The target is small ribosomal subunit protein uS17 from Bacillus subtilis.

Target sequence: SERNQRKVYQGRVVSDKMDKTITVVVETYKKHTLYGKRVKYSKKFKAHDENNQAKIGDIVKIMETRPLSATKRFRLVEVVEEAVII

Starting nanobody, numbered sequentially along the chain: EVQLLESGGGEVQPGGSLRLSCAASGFTSPIILESWYRQAPGKQREWVSTISSDGRAAYAESVKGRFTISRDNAKNTLYLQMSSLRAEDTAVYYCATLADDDDDDDEDVVYYWGQGTLVTVKP

This is the structural model for those sequences.
Amino acid sequence: SERNQRKVYQGRVVSDKMDKTITVVVETYKKHTLYGKRVKYSKKFKAHDENNQAKIGDIVKIMETRPLSATKRFRLVEVVEEAVII
Amino acid sequence: EVQLLESGGGEVQPGGSLRLSCAASGFTSPIILESWYRQAPGKQREWVSTISSDGRAAYAESVKGRFTISRDNAKNTLYLQMSSLRAEDTAVYYCATLADDDDDDDEDVVYYWGQGTLVTVKP
């Protein structure tokens, strides 16, 4: 396809150590070429978090955006569930 | 081959304590983070706690102040110290390790799971 719809994912924040940048792991599925079964697959995405709102362990929604750097192609939409940091 | 082996589960009275261990071997890629999950019979797997490679820890609200995650890098072993155990903590506990594939620009990651260790808190 020459044109893709903007992707929105939900996942868990696995890194928040960079200023205004979070890494989010999203579970997805790929169709297994043998027998056509779905197989769990995980991907990480870097997302822009302008206000350093999200923290490690949070469940967040991220949305595809224009590339902000070589690896940052998403932005934080909302924190769905907050983790307890100690 | 990557292996995660949980141990330390067992039967305990309410208010008791247990320490779970997860011995890891076979990793050739950098570890991003390590986690504990649990699954009670008939329920979905639930996140419990996560520790990042830099030592920052996070916990689910339900275990706040009762569980402590830690790691011994020399033994390559992840721990979960559980205290003030309640009947609702009864579950099979799994360790999970998220590893990078050595390419920071690659979106692919691998989650590795142990076989689980049963924790039973008697009513």

Every structure and effect described here comes from computer prediction, not measurement.

Q: Round 1 makes I32Y in CDR1. The starting binder has no reliable placement on the target, so the partners of its Ile32 are unknown. With this change, would predicted binding get stronger?

A: No, it would weaken instead, and the starting design remains the current lead. The variant cannot be placed reliably either, so contacts do not explain the loss.

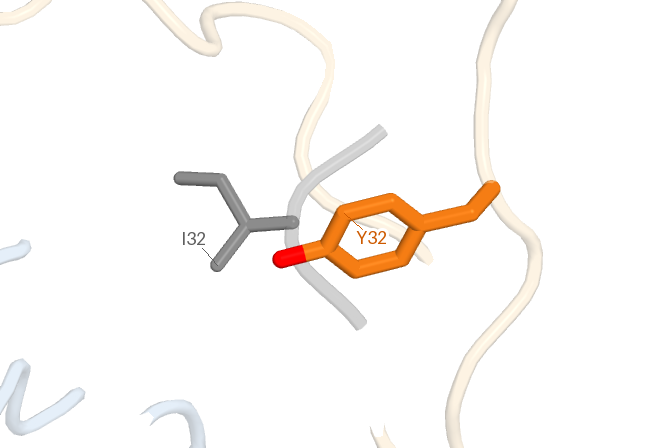
I32Y, with the old binder laid onto the new pose, the old side chain gray and the new one orange; target residues, blue in close-ups, are too distant to appear here. Throughout, dashed lines are the polar contacts of just the one model drawn; the description keeps to bonds found in a majority of the models.

Q: Round 2 shortens the binder's Glu107, a CDR3 residue whose contacts are also uncertain. Is E107D predicted to give the target a stronger partner than the current lead?

A: No, a weaker one, and its position on the target stays unresolved. Aspartate keeps the negative charge, so the lost reach may be what matters.

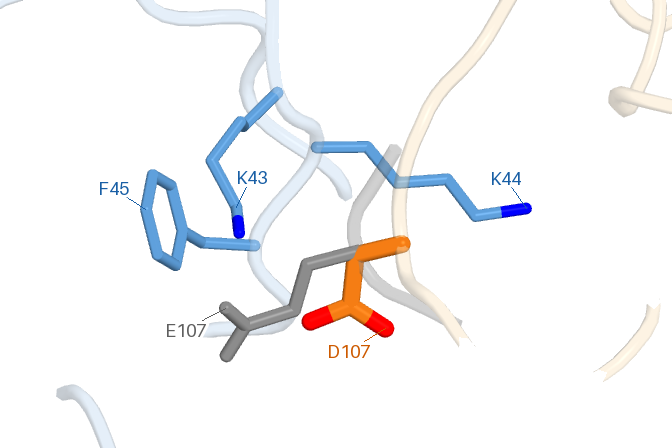
The binder's E107D change with target residues Lys43, Lys44 and Phe45.

Q: Round 3 replaces the binder's Asp100, in CDR3 and without assignable contacts, with tryptophan. Is D100W an upgrade for predicted binding?

A: No, it's a downgrade. A small acid gives way to a large aromatic group, but without a dependable structure, the effects of lost charge and added bulk cannot be separated.

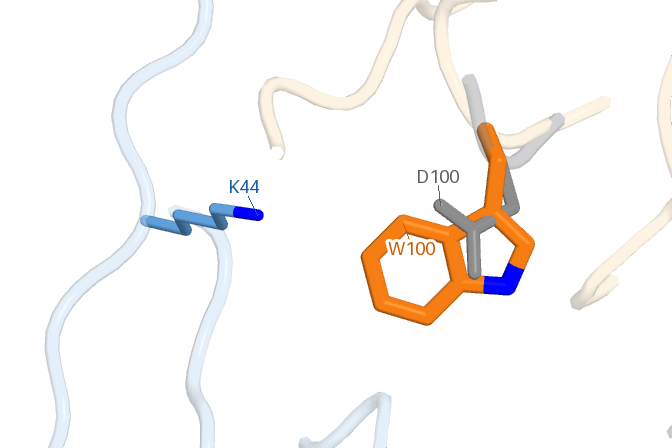
D100W with target Lys44, the old binder laid onto the new pose.

Q: Round 4 changes the binder's Asp106, which ends a run of aspartates in CDR3 and has no known partner. What happens to predicted affinity when D106P is introduced?

A: It rises sharply, and this variant becomes the current lead. The binder now has a credible position on the target, although its Pro106 only grazes target Lys44. So light a contact hardly explains the gain. Proline restricts the backbone, and it may hold a flexible, acidic loop in a shape that lets its neighbours engage the target.

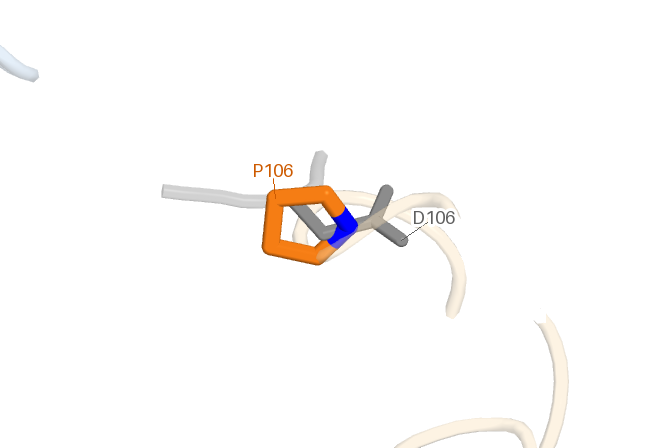
The binder's D106P change, with no target residue near enough to draw.

Q: In CDR2, the binder's Arg56 forms a salt bridge with target Asp16. Does R56K, in round 5, improve or worsen modelled binding?

A: Neither; it looks neutral, and arginine stays. Lysine keeps the salt bridge and also rests against target Ile56. Either long, positive side chain seems able to serve this acidic spot.

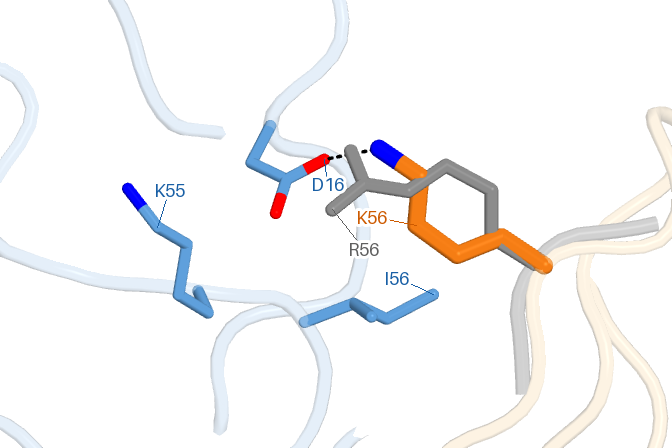
The binder's R56K change with target Asp16, Lys55 and Ile56.

Q: The binder's Ile32 lies against Val14, on a target strand. If the binder carried I32E, as in round 6, would its predicted binding get stronger?

A: No, it would weaken greatly, and the binder no longer has a dependable placement. The likely reason is that a charged carboxylate is costly to strip of water and gains little from a hydrophobic valine.

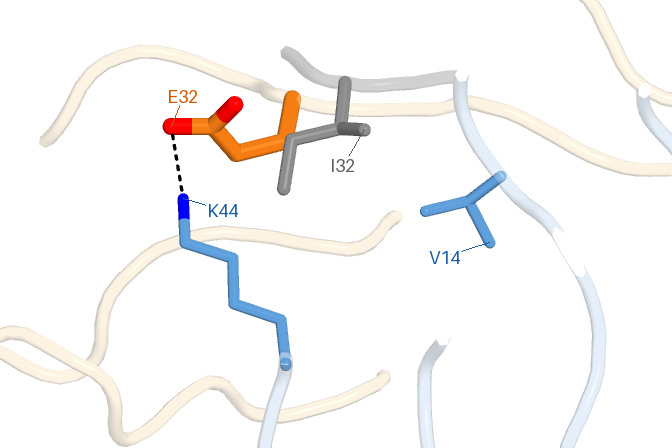
The binder's I32E change with target Val14 and Lys44.

Q: Round 7 turns to the binder's Ala57 in CDR2, which only brushes Val84, Ile85 and Ile86 at the target's C-terminal tail. Is A57V expected to make a stronger partner than the current lead?

A: No, a weaker one. Valine just reaches target Ile85. Elsewhere, binder Glu61 gains contact with target Val84, while binder Thr50 loses contact with target Ile56. The branched side chain may shift how CDR2 sits.

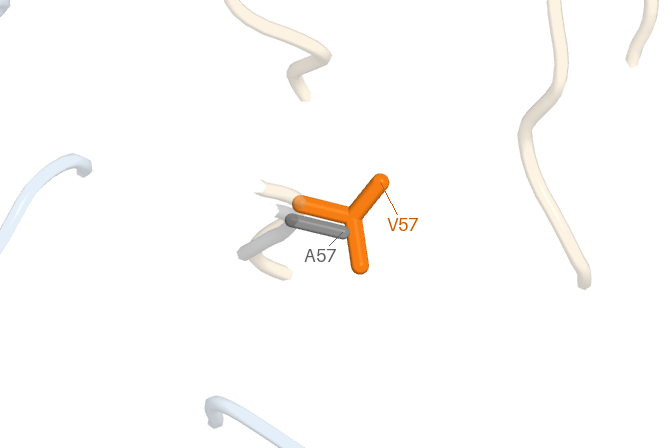
The binder's A57V change, with no target residue within drawing range.

Q: Round 8 puts lysine in place of the binder's Ile32, the neighbour of target Val14. Is I32K an upgrade for computed binding?

A: No, it's a large downgrade, leaving no trustworthy structure of the complex. Both charges have now fared badly here, which suggests that the position needs the nonpolar surface and shape of isoleucine.

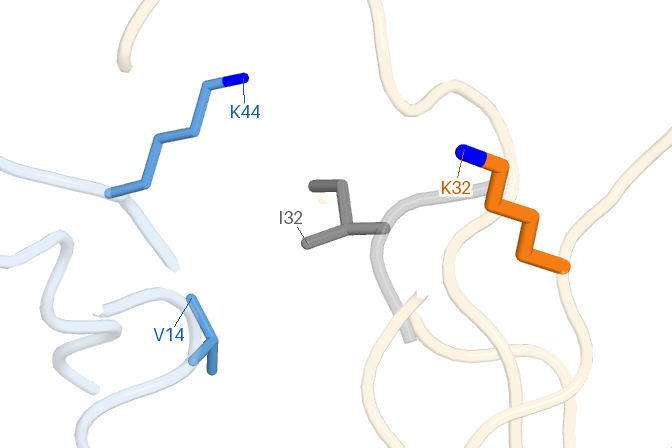
I32K laid onto the earlier design's pose, with target Val14 and Lys44.

Q: In CDR3, the binder's Asp108 makes salt bridges with target Lys30 and Lys43. What happens to predicted affinity when round 9 introduces D108N?

A: It holds about steady, and the change is not kept. Asparagine gives up both bridges and only skims target Tyr41, Ser42 and Lys43. These bridges may be worth little, as is common for charge pairs exposed to water, or other acids in the loop may compensate.

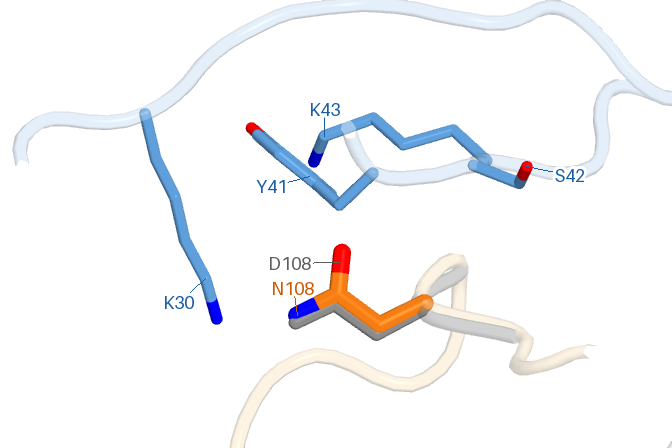
The binder's D108N change with target Lys30, Tyr41, Ser42 and Lys43.

Q: The binder's Tyr59, in CDR2, shares a backbone hydrogen bond with target Val84 and leans on target Ile86. Does Y59M, in round 10, improve or worsen predicted binding?

A: It improves it, and Y59M joins D106P in the current lead. Methionine keeps the hydrogen bond and nestles against both target residues. Binder Ala57 now meets target Ile86 through packing and a backbone hydrogen bond, and binder Glu61 reaches target Val84, though binder Asp108 loses its bridge to target Lys30. A flexible nonpolar side chain probably fits the hydrophobic tail better than a rigid ring, letting the backbones pair more fully.

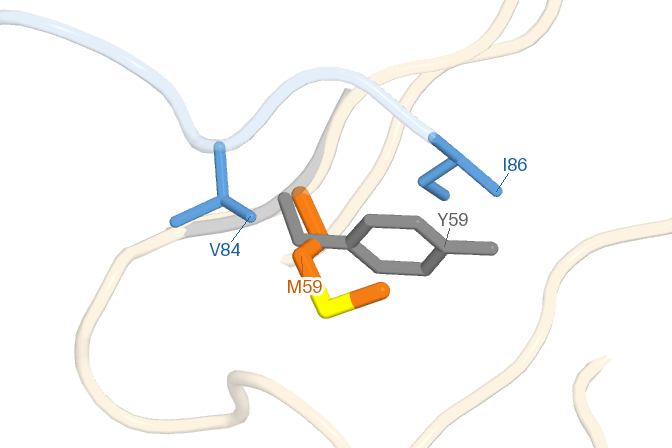
The binder's Y59M change with target Val84 and Ile86.

Q: Round 11 alters the binder's Ile32, which contacts target Val14, and its CDR3 residue Tyr111, which lightly touches target Val25 and Ser42. With I32T and Y111F together, would modelled binding get stronger?

A: No, it would become much weaker, and the new contacts cannot be read with confidence. Threonine is smaller and more polar than isoleucine, so a loss would fit the other results at binder position 32. However, removing the tyrosine hydroxyl may also contribute.

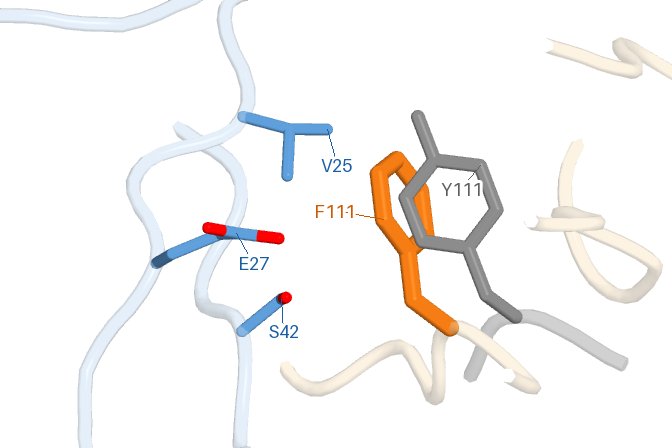
The binder's Y111F change with target Val25, Glu27 and Ser42.

Q: The binder's Val109, in CDR3, sits among target Val25, Ser42, Lys43 and Lys44, and its backbone hydrogen-bonds to that of Ser42. Is V109Y, in round 12, predicted to give the target a stronger partner?

A: No, a far weaker one, with no clear binding position. Valine is compact and well suited to lying along a strand. Tyrosine is probably too large for the space and may pry the paired backbones apart.

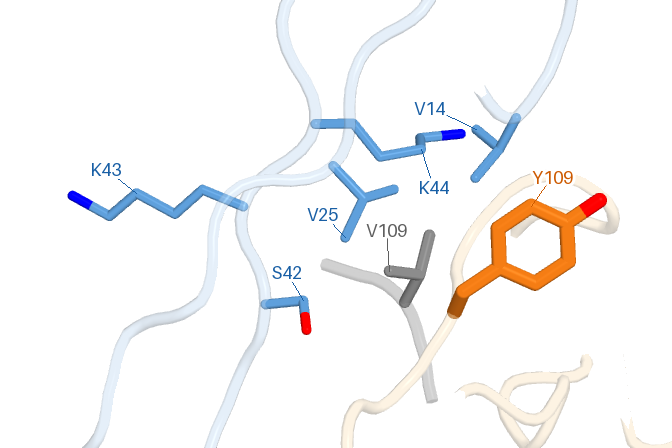
The binder's V109Y change with target Val14, Val25, Ser42, Lys43 and Lys44.

Q: Round 13 replaces the binder's Arg56, salt-bridged to target Asp16, and its Val109, which lies against target Val25 and Ser42 through Lys44. Is R56Y with V109N an upgrade for predicted binding?

A: No, it's a steep downgrade, and the arrangement of the complex becomes uncertain. One change removes a positive charge beside an acid, and the other puts a polar amide where a hydrophobic group fitted. Either or both could be responsible.

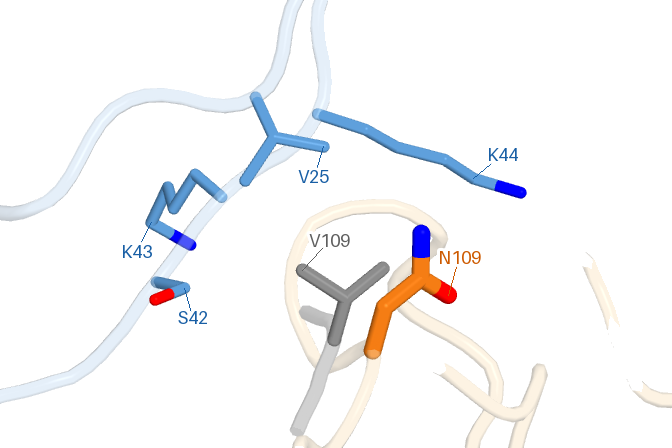
V109N laid onto the earlier design's pose, with target Val25, Ser42, Lys43 and Lys44.

Q: The binder's Ala57 and Val109 pair their backbones with target Ile86 and Ser42 respectively, and each is in close contact with its partner. What happens to computed affinity when round 14 introduces A57V and V109S?

A: It falls a long way, and the binder cannot be placed reliably. A57V alone is unfavourable in an earlier lead, and serine offers little of valine's nonpolar surface. Both may hurt, but their shares cannot be separated.

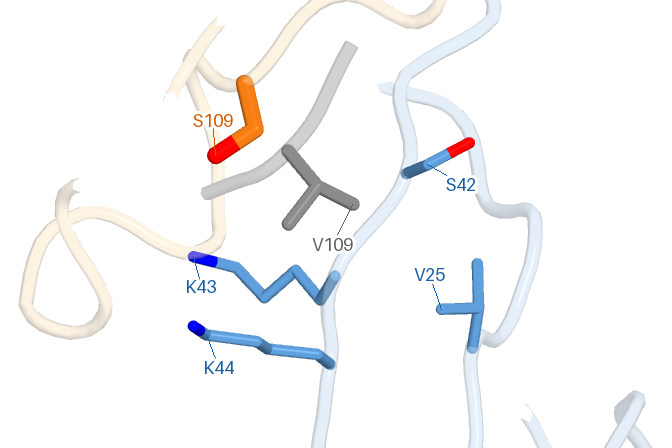
V109S laid onto the earlier design's pose, with target Val25, Ser42, Lys43 and Lys44.

Q: Round 15 changes only the binder's Ala57, which touches and hydrogen-bonds to target Ile86. Does A57Y improve or worsen predicted binding?

A: It worsens it severely, leaving no dependable contacts to inspect. Where two backbones run this close, there may be no good way to accommodate an aromatic ring.

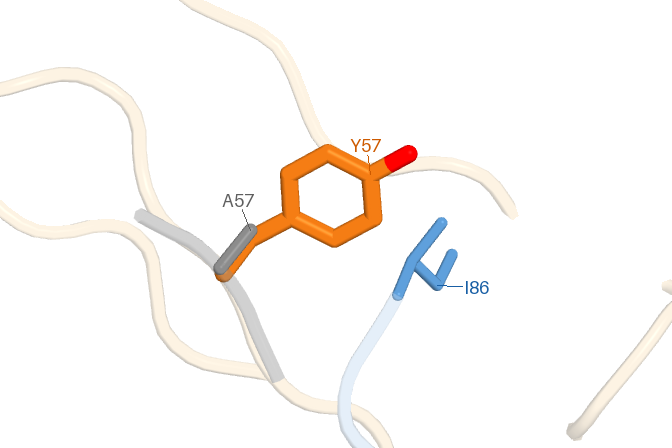
The binder's A57Y change with target Ile86.

Q: In CDR2, the binder's Thr50 rests on target Ile56. If the binder carried T50M, as in round 16, would its predicted binding get stronger?

A: No, it would stay about the same, so threonine remains. Methionine keeps the contact with target Ile56 and extends to target Arg12. There seems to be room for it, but the extra contact may only repay the cost of immobilizing a flexible side chain.

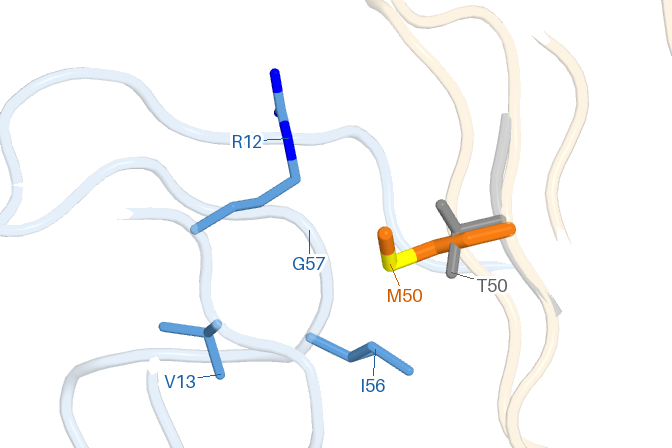
The binder's T50M change with target Arg12, Val13, Ile56 and Gly57.

Q: Round 17 makes D54Y and M59I in CDR2. The binder's Asp54 scarcely reaches target Lys17, while its Met59 lies against target Val84 and Ile86, with a backbone hydrogen bond to Val84. Is the pair expected to give the target a stronger partner?

A: Yes, a stronger partner, and both changes enter the current lead. Binder Tyr54 hydrogen-bonds to the backbone of target Asp16 and Lys17, makes a further hydrogen bond to Asp16 and lies along Lys17. Binder Ile59 preserves methionine's contacts. Tyrosine may help by reaching the target loop and removing a negative charge near Asp16, while isoleucine may steady the extended backbone. Neither change is tried alone, so the credit belongs to the pair.

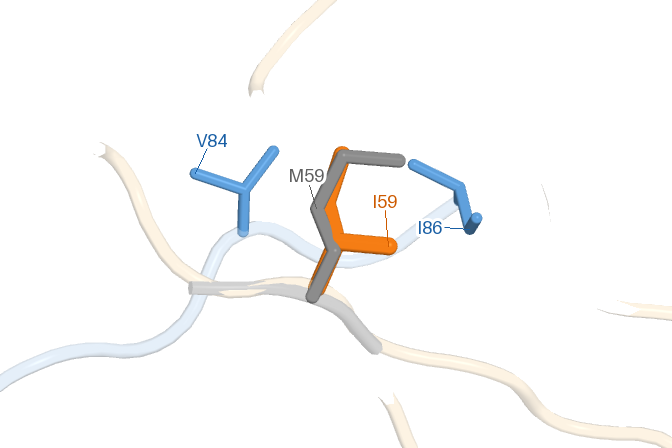
The binder's M59I change with target Val84 and Ile86.

Q: The binder's Ala57 still sits against target Ile86, their backbones hydrogen-bonded. Is A57L, in round 18, an upgrade over the current lead for modelled binding?

A: No, it's a downgrade. Leucine retains both interactions, and binder Tyr54 even gains contact with target Ser15, so the contacts do not explain the loss. It does fit a preference for a small residue at binder position 57.

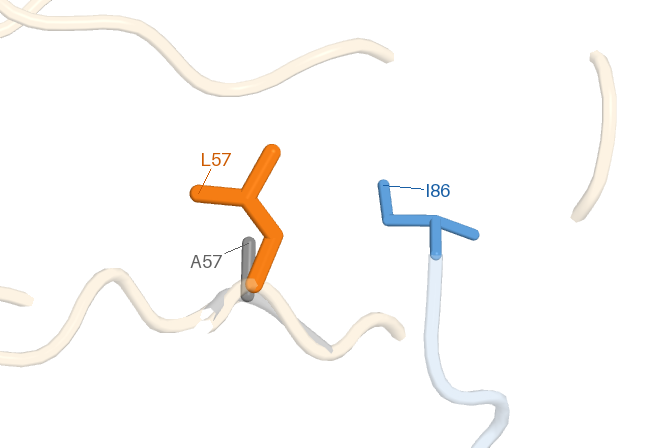
The binder's A57L change with target Ile86.

Q: Round 19 changes the binder's Ser52 in CDR2, which grazes target Ile56, together with its Ala57, the backbone partner of target Ile86. Do S52M and A57M improve or worsen predicted binding?

A: They worsen it greatly. Binder Met52 presses against target Val14 and Ile56, and binder Met57 keeps alanine's interactions with target Ile86. However, binder Thr50 parts from target Ile56, and binder Tyr54 loses its hydrogen bonds to target Asp16. The added bulk may push CDR2 away from better contacts, though neither change can be blamed alone.

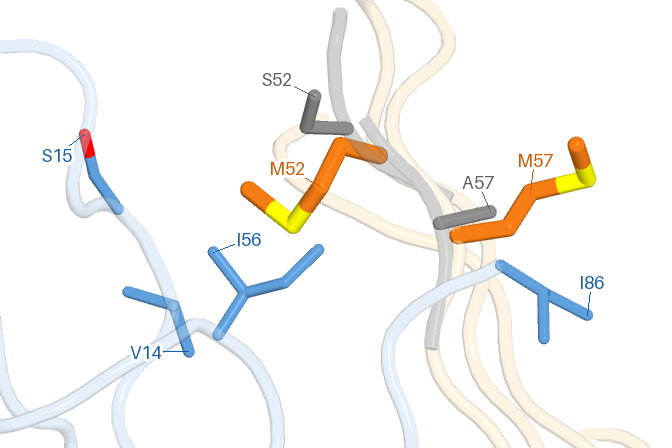
The binder's A57M and S52M changes with target Val14, Ser15, Ile56 and Ile86.

Q: Which design ranks best overall?

A: The round 17 design, which differs from the start by D54Y, Y59I and D106P. Its predicted binding is far better than the starting design's, and its interface is modelled with moderate confidence.

Its sequence: EVQLLESGGGEVQPGGSLRLSCAASGFTSPIILESWYRQAPGKQREWVSTISSYGRAAIAESVKGRFTISRDNAKNTLYLQMSSLRAEDTAVYYCATLADDDDDDPEDVVYYWGQGTLVTVKP

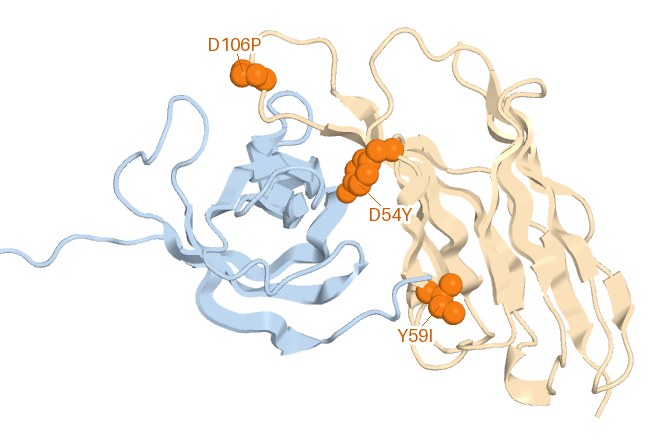
The whole final complex, with the target pale blue, the binder pale orange and the side chains that differ from the start as orange spheres.

Q: What does this target want from a binder?

A: The predictions favor paired backbones supported by well-fitted nonpolar side chains. In CDR2, binder positions 57 and 59 pair with the target's tail, with alanine preferred at 57 and methionine or isoleucine at 59. In CDR3, binder Glu107 and Val109 pair with target Lys44 and Ser42, and proline at binder position 106 probably steadies the loop. Binder Ile32, Leu33 and Leu98 cover target Val14, while the framework's Trp47 meets target Arg12, Gly57 and Ala83.

Polar contacts complete the modelled site. Binder Tyr54 and a positive residue at position 56 engage target Asp16, and the acids of CDR3 face target Lys43, Lys44 and Arg73, although the charge on binder Asp108 appears dispensable.

On the binder, the predictions disfavor charged or aromatic replacements for Ile32, larger residues in place of Ala57, and an aromatic ring at 109. Polar residues at 109 also look risky, though they appear only alongside other changes. Extra bulk that adds a contact is best avoided when it displaces existing ones.